Engineer: This site mixes greasy leucines and aromatic rings with lysines and other polar groups, so a binder has to cover hydrophobic surface without stranding charges. The target is small ribosomal subunit protein bS16 from Candidatus Woesebacteria, possibly just one domain of it, and the binder is a nanobody.

Target sequence: MIKIRLSRLGKRNKPFYRIVAIDESKKREGEPREVLGFWNPVKKEFKINQEKLEDWLKKGAVLNQSVKNLLGK

Starting nanobody: QVQLQESGGGSVQAGGSLRLSCVASGSISRISLDDWYRQAPGKQRELVAGILYSGITGYGDFVKGRFTISRDNAKNTVYLQMDSLKPEDTAVYYCAALVDKGYDKYRYYWGHGTQVTVSS

In silico complex, binder last:
């Protein structure tokens, strides 16, 4: 199952996230199928490649809870 | 169904400003992300700006502080203020919305586009 999730980068006190499409059935952390963008909570800055995200959603990818939280609730 | 309609496009001299609007209508439950994209003839569509439901914004690298995205939730309207316009900003500008449809389903909707022309 392909999930859209946040992949943490950066230092312990300076979180930075990539937004990735990843196959959780293979259980390979850090090996995403595609990078879709980023979320920087320190600078409150984001970018999402919507063409790629839309394509993955059409293929049945599911947003994980952290991405849903970023999108707002 | 969600329908998006852009307005505010037109012709302007280099250095000028335009303000684009995009009004969403229809079965609008929740718009998680509003975006502006542009496409010039012969080029791929590229991200201009986005705004999350929380109000957090993001911009394409080429924007460099010249454009500002904002939203009026009461009017279901997103705006793109474009300042210091350059001829290379000439393109059709599209708004798009990622709508939460429930049951872990999200869908993009696209507007019809509005032409922006910047002359030297």
């Amino acid at each position: 199952m392909i999930k859209i999730r946040l992949s943490r980068l950066g230092k312990r006190n300076k979180p930075f996230y990539r937004i990735v499409a990843i196959d959780e059935s293979k259980k390979r952390e850090g090996e995403p199928r595609e990078v879709l963008g980023f979320w920087n909570p320190v600078k409150k800055e984001f970018k999402i490649n919507q063409e790629k995200l839309e394509d993955w959603l059409k293929k049945g990818a599911v947003l994980n809870q952290s991405v849903k939280n970023l999108l707002g609730k | 169904q969600v329908q998006l309609q852009e307005s505010g496009g037109g012709s302007v001299q280099a250095g000028g400003s335009l303000r684009l609007s995009c009004v969403a209508s229809g079965s609008i439950s929740r718009i998680s992300l509003d975006d502006w994209y542009r496409q010039a003839p012969g080029k791929q569509r590229e991200l201009v700006a986005g705004i999350l439901y929380s109000g957090i914004t993001g911009y394409g690298d080429f924007v460099k502080g010249r454009f500002t995205i904002s939203r009026d939730n009461a009017k279901n309207t997103v705006y793109l203020q474009m300042d210091s316009l350059k001829p290379e900003d000439t393109a059709v500008y599209y708004c798009a919305a990622l709508v939460d449809k429930g049951y872990d389903k999200y869908r993009y909707y696209w507007g019809h586009g509005t032409q922006v022309t910047v002359s030297s």

Analyst: Every structure and outcome here is computed, and none comes from experiment. Numbering runs sequentially along each chain, without an antibody scheme. Initially, the binder's CDR1 and CDR2 loops meet target F46 and L71, CDR3 lies against helical residues including L53 and K68, and the framework reaches target K47 and Q50.

Engineer: What does S32N do in CDR1?

Analyst: The modelled interface deteriorates. The binder's serine rests against target L71, whereas the mutant has no reliable placement on the target. A larger polar amide may fit poorly beside that leucine. S32 stays.

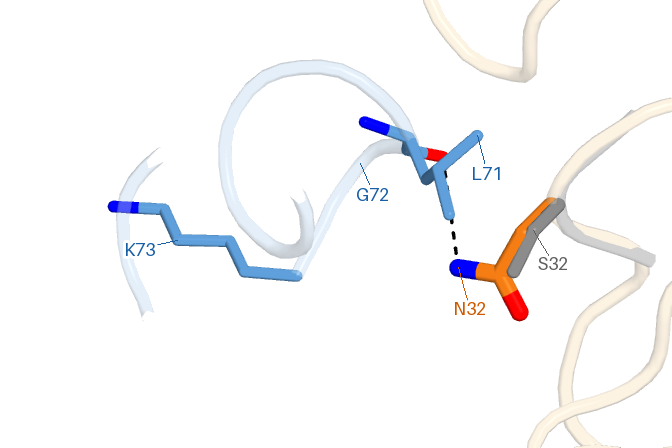
S32N near target L71, G72 and K73, with the old side chain gray, the new one orange and target residues blue. In every panel, a dashed line is a polar contact in that particular model; the text goes by what most predictions agree on, which may be fewer bonds.

Engineer: And T57F, in CDR2?

Analyst: It makes the modelled interface deteriorate sharply. The threonine only grazes target K44, E45 and F46, and with phenylalanine the binding geometry becomes uncertain. An aromatic neighbor is no guarantee of stacking, and there may be too little room for another ring. The mutation is dropped.

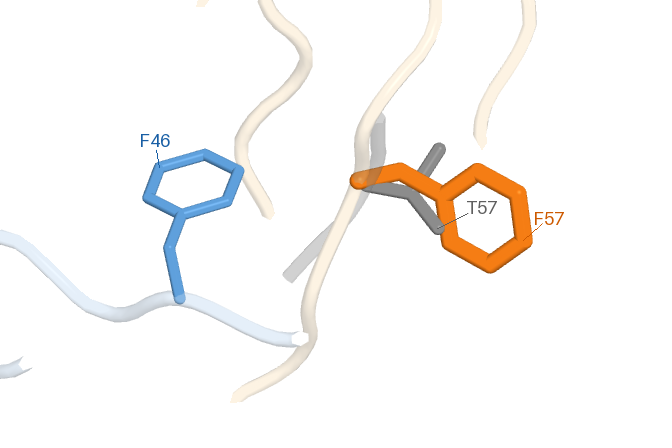
T57F laid onto the earlier design's pose, beside target F46.

Engineer: How does I51T fare in the same loop?

Analyst: The modelled interface deteriorates, so I51 remains. It merely brushes target F46, yet the threonine mutant cannot be placed with confidence. That light contact explains little; perhaps the isoleucine supports the loop from within, a job less suited to a smaller, polar residue.

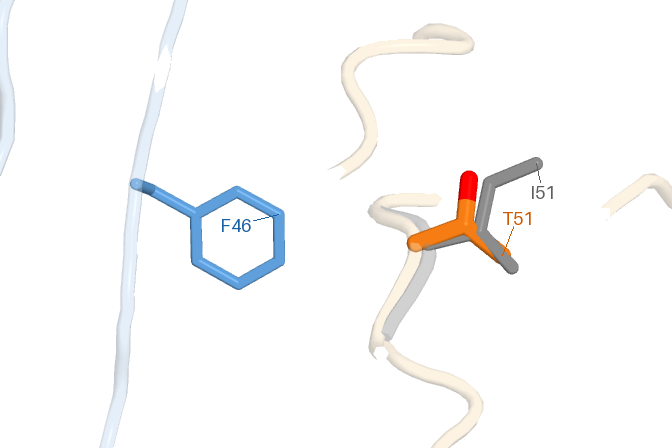
I51T superimposed on the earlier design's pose, with target F46.

Engineer: What about its neighbor, with L52Y?

Analyst: There is a large deterioration in the modelled interface. The binder's L52 nestles against target F46, L70 and L71, a hydrophobic cluster well matched to leucine. Tyrosine yields no dependable arrangement, plausibly because its rigid ring and hydroxyl are hard to accommodate there. Leucine is retained.

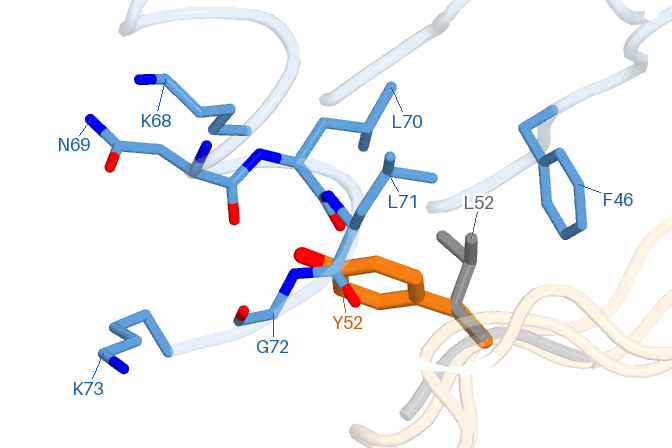
L52Y laid onto the earlier design's pose, near target F46 and the stretch from K68 to K73.

Engineer: What happens with Y53K, also in CDR2?

Analyst: The modelled interface improves, and this mutant becomes the current lead. Tyrosine leans on target G72, while lysine only skims L71 and G72. Elsewhere, binder R30 loses its hydrogen bond to the G72 backbone, but binder D104 gains contact with target V62, and binder Y106 with target L57. Removing the ring may let the nanobody settle more closely at CDR3.

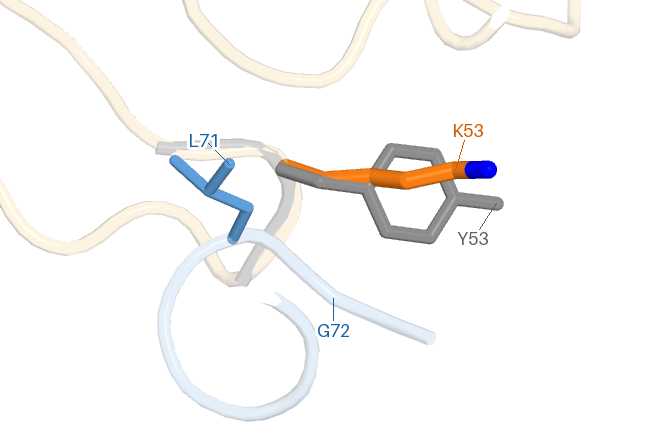
Y53K beside target L71 and G72.

Engineer: What does D35T in CDR1 do to that lead?

Analyst: The modelled interface is essentially unchanged. In the current lead, the aspartate hardly meets target Q50, whereas threonine lies against it and forms a hydrogen bond. Binder Y108 also reaches target L57, but binder D104 loses target V62. The gains and the loss may offset each other, and D35 stays.

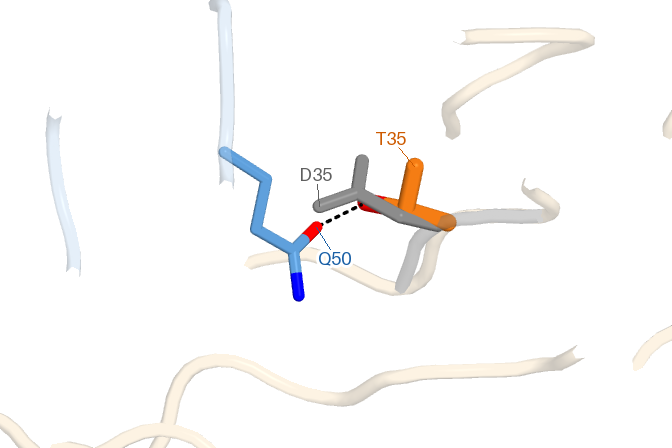
D35T next to target Q50.

Engineer: Over in CDR3, how does Y106M turn out?

Analyst: The modelled interface deteriorates markedly. The binder's tyrosine spans target L57, L63, K68 and L71, and the methionine mutant finds no convincing position on the target. Methionine is hydrophobic too, but its flexible chain probably cannot replace a broad, flat ring. Y106 is kept.

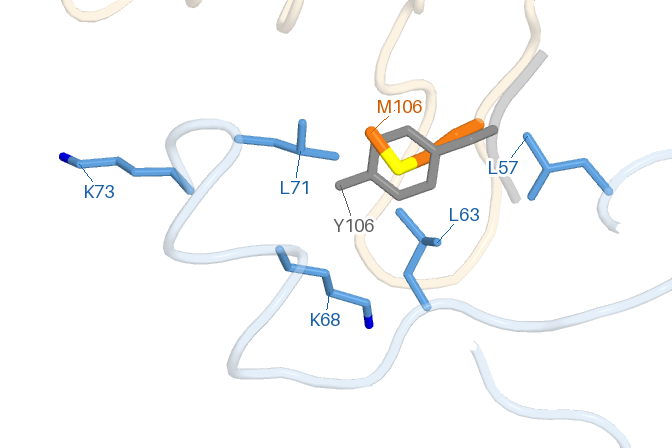
Y106M overlaid on the earlier design's pose, among target L57, L63, K68, L71 and K73.

Engineer: And S54G, in CDR2?

Analyst: With this mutation the modelled interface improves. Serine has no lasting target contact, and glycine only brushes target G72 and K73. Around it, however, binder L52 now meets K73, binder I56 forms a backbone-to-backbone hydrogen bond with K73, and binder Y37 bonds to the backbone of target I48. Glycine's small size and flexibility likely let the loop lie along the end of the target chain. The current lead is now Y53K/S54G.

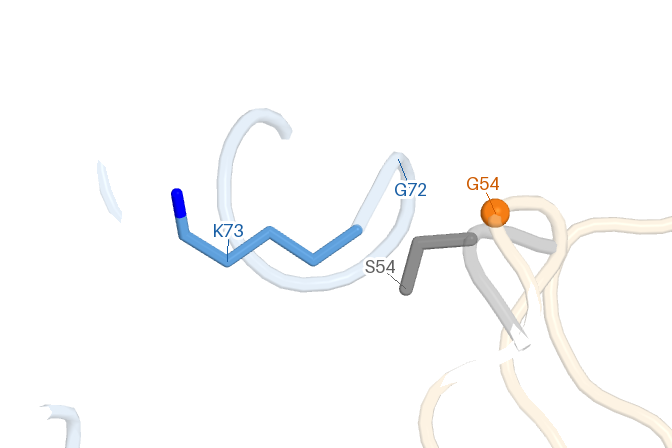
S54G alongside target G72 and K73.

Engineer: What comes of R107K in CDR3?

Analyst: The modelled interface deteriorates substantially. Neither residue holds a steady contact with the target, yet the mutant loses the contacts that binder Y37, L52 and I56 have just gained. The charge is the same, so arginine's shape or hydrogen bonding may support the binder's own structure, though the contacts do not establish that. R107 stays.

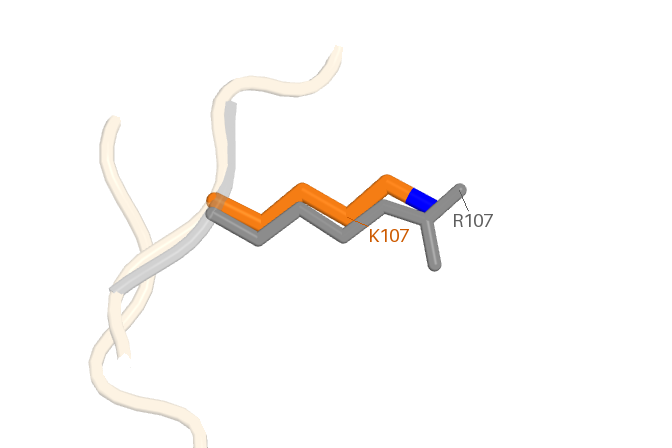
R107K, with no target residue close enough to be drawn.

Engineer: How about L52A in CDR2?

Analyst: Here the modelled interface deteriorates severely, and the lead stands. The binder's leucine now touches target F46, L70, L71 and K73; with alanine, no trustworthy complex emerges. A methyl group probably leaves that space underfilled. Taken with L52Y, this suggests a site that needs the right size and shape of hydrophobic side chain.

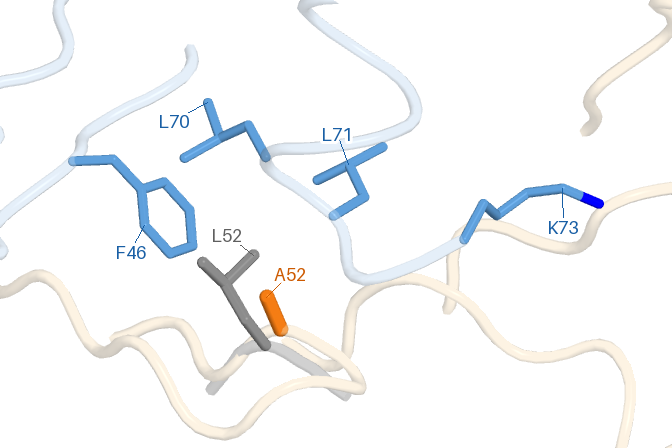
L52A laid onto the earlier design's pose, with target F46, L70, L71 and K73.

Engineer: What is the effect of D34E in CDR1?

Analyst: An improvement in the modelled interface, making Y53K/S54G/D34E the current lead. Neither acid engages the target consistently, but the binder's framework R45 gains a hydrogen bond to target Q50. The effect appears indirect, and the contacts do not reveal how the extra methylene produces it.

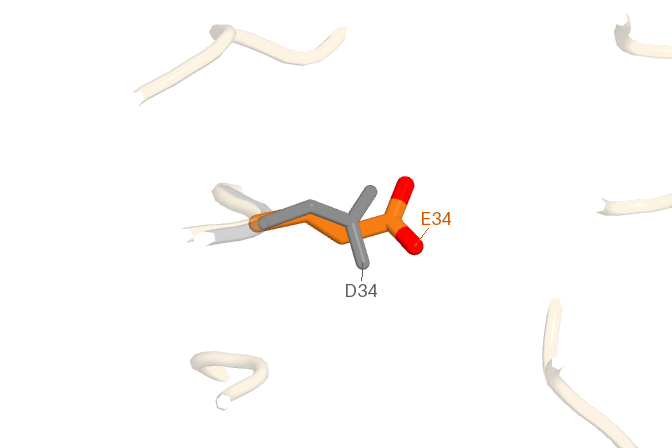
D34E, with no target residue near enough to appear.

Engineer: And D104N, in CDR3?

Analyst: The modelled interface holds about level. Aspartate touches target V62 and forms a salt bridge with K68; asparagine keeps the V62 contact and hydrogen-bonds to K68 instead. Binder Y37 loses its bond to the target I48 backbone, and binder R45 and W110 lose contacts with target Q50, at little apparent cost. A neutral polar partner seems sufficient for this lysine, though the lead keeps D104.

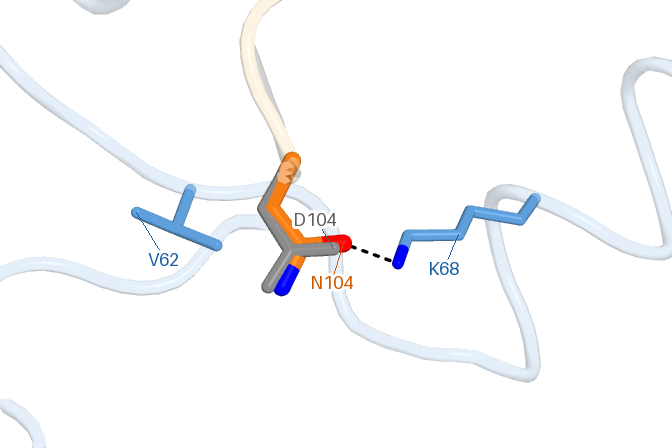
D104N beside target V62 and K68.

Engineer: What does G55Q do in CDR2?

Analyst: It brings a steep deterioration of the modelled interface. In the current lead, the binder's G55 backbone hydrogen-bonds to the backbone of target K73, while the glutamine mutant has no well-defined placement. A side chain may crowd this close approach or disfavor the loop's turn. Glycine remains.

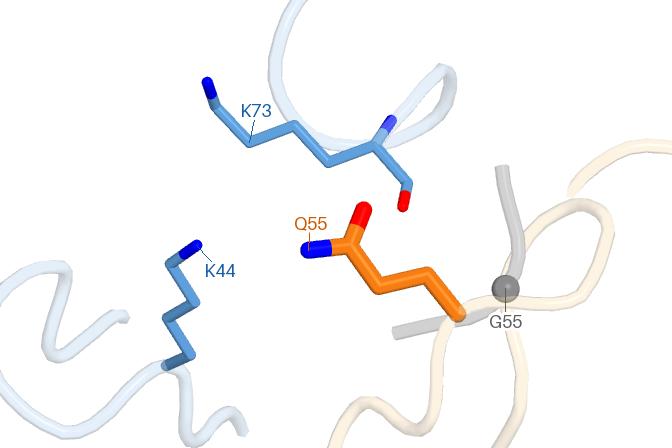
G55Q superimposed on the earlier design's pose, near target K44 and K73.

Engineer: Where does Y106F in CDR3 leave things?

Analyst: The modelled interface barely changes. Like tyrosine, phenylalanine covers target L57, L63, K68 and L71. Read alongside Y106M, this suggests that the aromatic ring does the work and the hydroxyl is dispensable. The lead retains tyrosine.

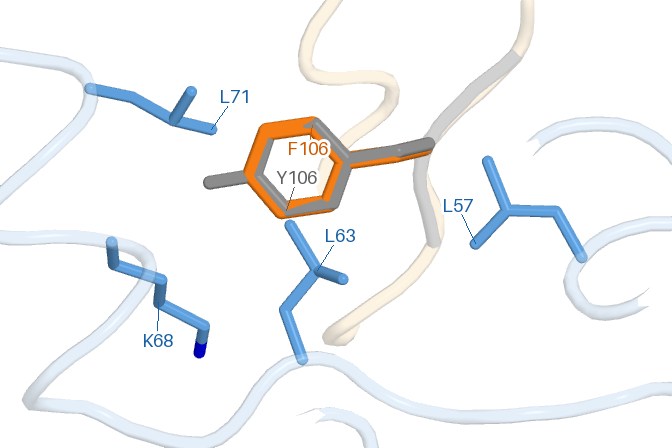
Y106F among target L57, L63, K68 and L71.

Engineer: And D104Y, in that same loop?

Analyst: The modelled interface deteriorates greatly, so D104 stays. Tyrosine lies against target K68, but the salt bridge and the V62 contact are gone, as is binder Y37's bond to the target I48 backbone. Since asparagine is tolerated and also loses that Y37 bond, neither the missing charge nor that bond alone explains the drop. A compact polar group probably fits where a bulky ring does not.

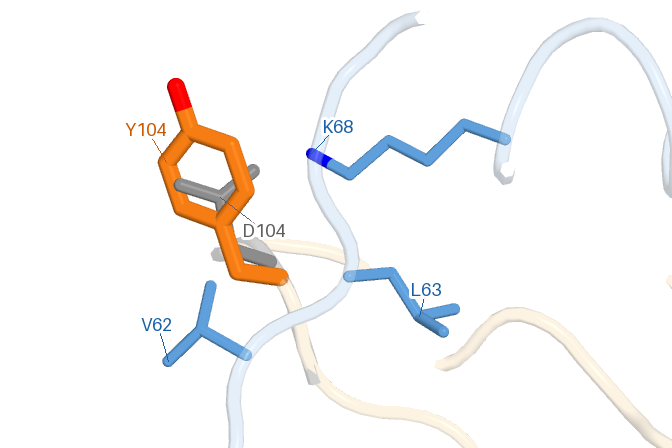
D104Y near target V62, L63 and K68.

Engineer: How does G55S fare in CDR2?

Analyst: The modelled interface deteriorates heavily. Glycine provides the backbone bond to target K73, and with serine the nanobody's position becomes unreliable. As both a small and a long side chain do poorly, the loop may need a conformation or a clearance that only glycine readily allows. G55 is kept.

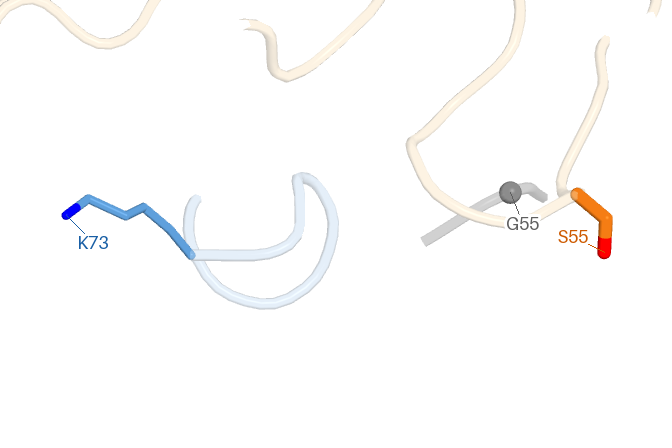
G55S laid onto the earlier design's pose, beside target K73.

Engineer: What about G54F, next door?

Analyst: The result is a major deterioration of the modelled interface. In the current lead, binder G54 makes a backbone hydrogen bond with target G72, and phenylalanine replaces this with simple contact. Binder K53 loses its backbone bond to target L71, binder L52 loses target K73, and binder R45 loses its bond to target Q50. The ring likely disrupts the close backbone pairing. G54 stays, outperforming both serine and phenylalanine in the predictions.

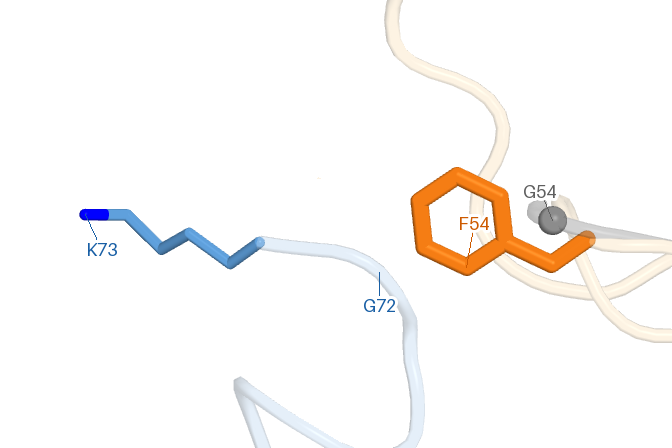
G54F alongside target G72 and K73.

Engineer: Which design comes out best overall?

Analyst: D34E/Y53K/S54G. Its modelled interface improves greatly over the start, although the predicted complex is only moderately confident.

Final nanobody: QVQLQESGGGSVQAGGSLRLSCVASGSISRISLEDWYRQAPGKQRELVAGILKGGITGYGDFVKGRFTISRDNAKNTVYLQMDSLKPEDTAVYYCAALVDKGYDKYRYYWGHGTQVTVSS

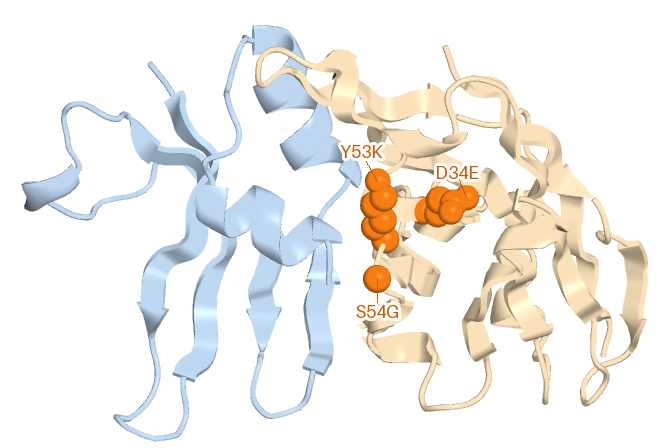
The whole final complex, with the target pale blue, the binder pale orange and the side chains that differ from the start as orange spheres.

Engineer: So what does this target want from a binder?

Analyst: The predictions favor hydrophobic anchors beside a closely paired backbone. Binder L52 fills the patch at target F46, L70 and L71, with binder L33, I56 and L98 covering nearby hydrophobic surface. Binder position 106 needs an aromatic ring, tyrosine or phenylalanine, across target L57, L63, K68 and L71. Binder residues 53 to 56 hydrogen-bond along the backbone of target L71 to K73, with lysine favored over tyrosine at 53 and glycine favored at 54 and 55.

Around that core, the models prefer a compact polar residue, aspartate or asparagine, at binder 104 facing target K68. Binder D61 pairs with target K47, and binder Y37, R45, Y108 and W110 gather around target Q50, although most of these positions are untested. Binder E34, I51 and R107 seem to help indirectly, and serine does better than asparagine at 32. The predictions argue against large rings at binder 52, 54, 57 and 104, shrinking L52, swapping the ring at 106 for a flexible chain, and adding a side chain at 55.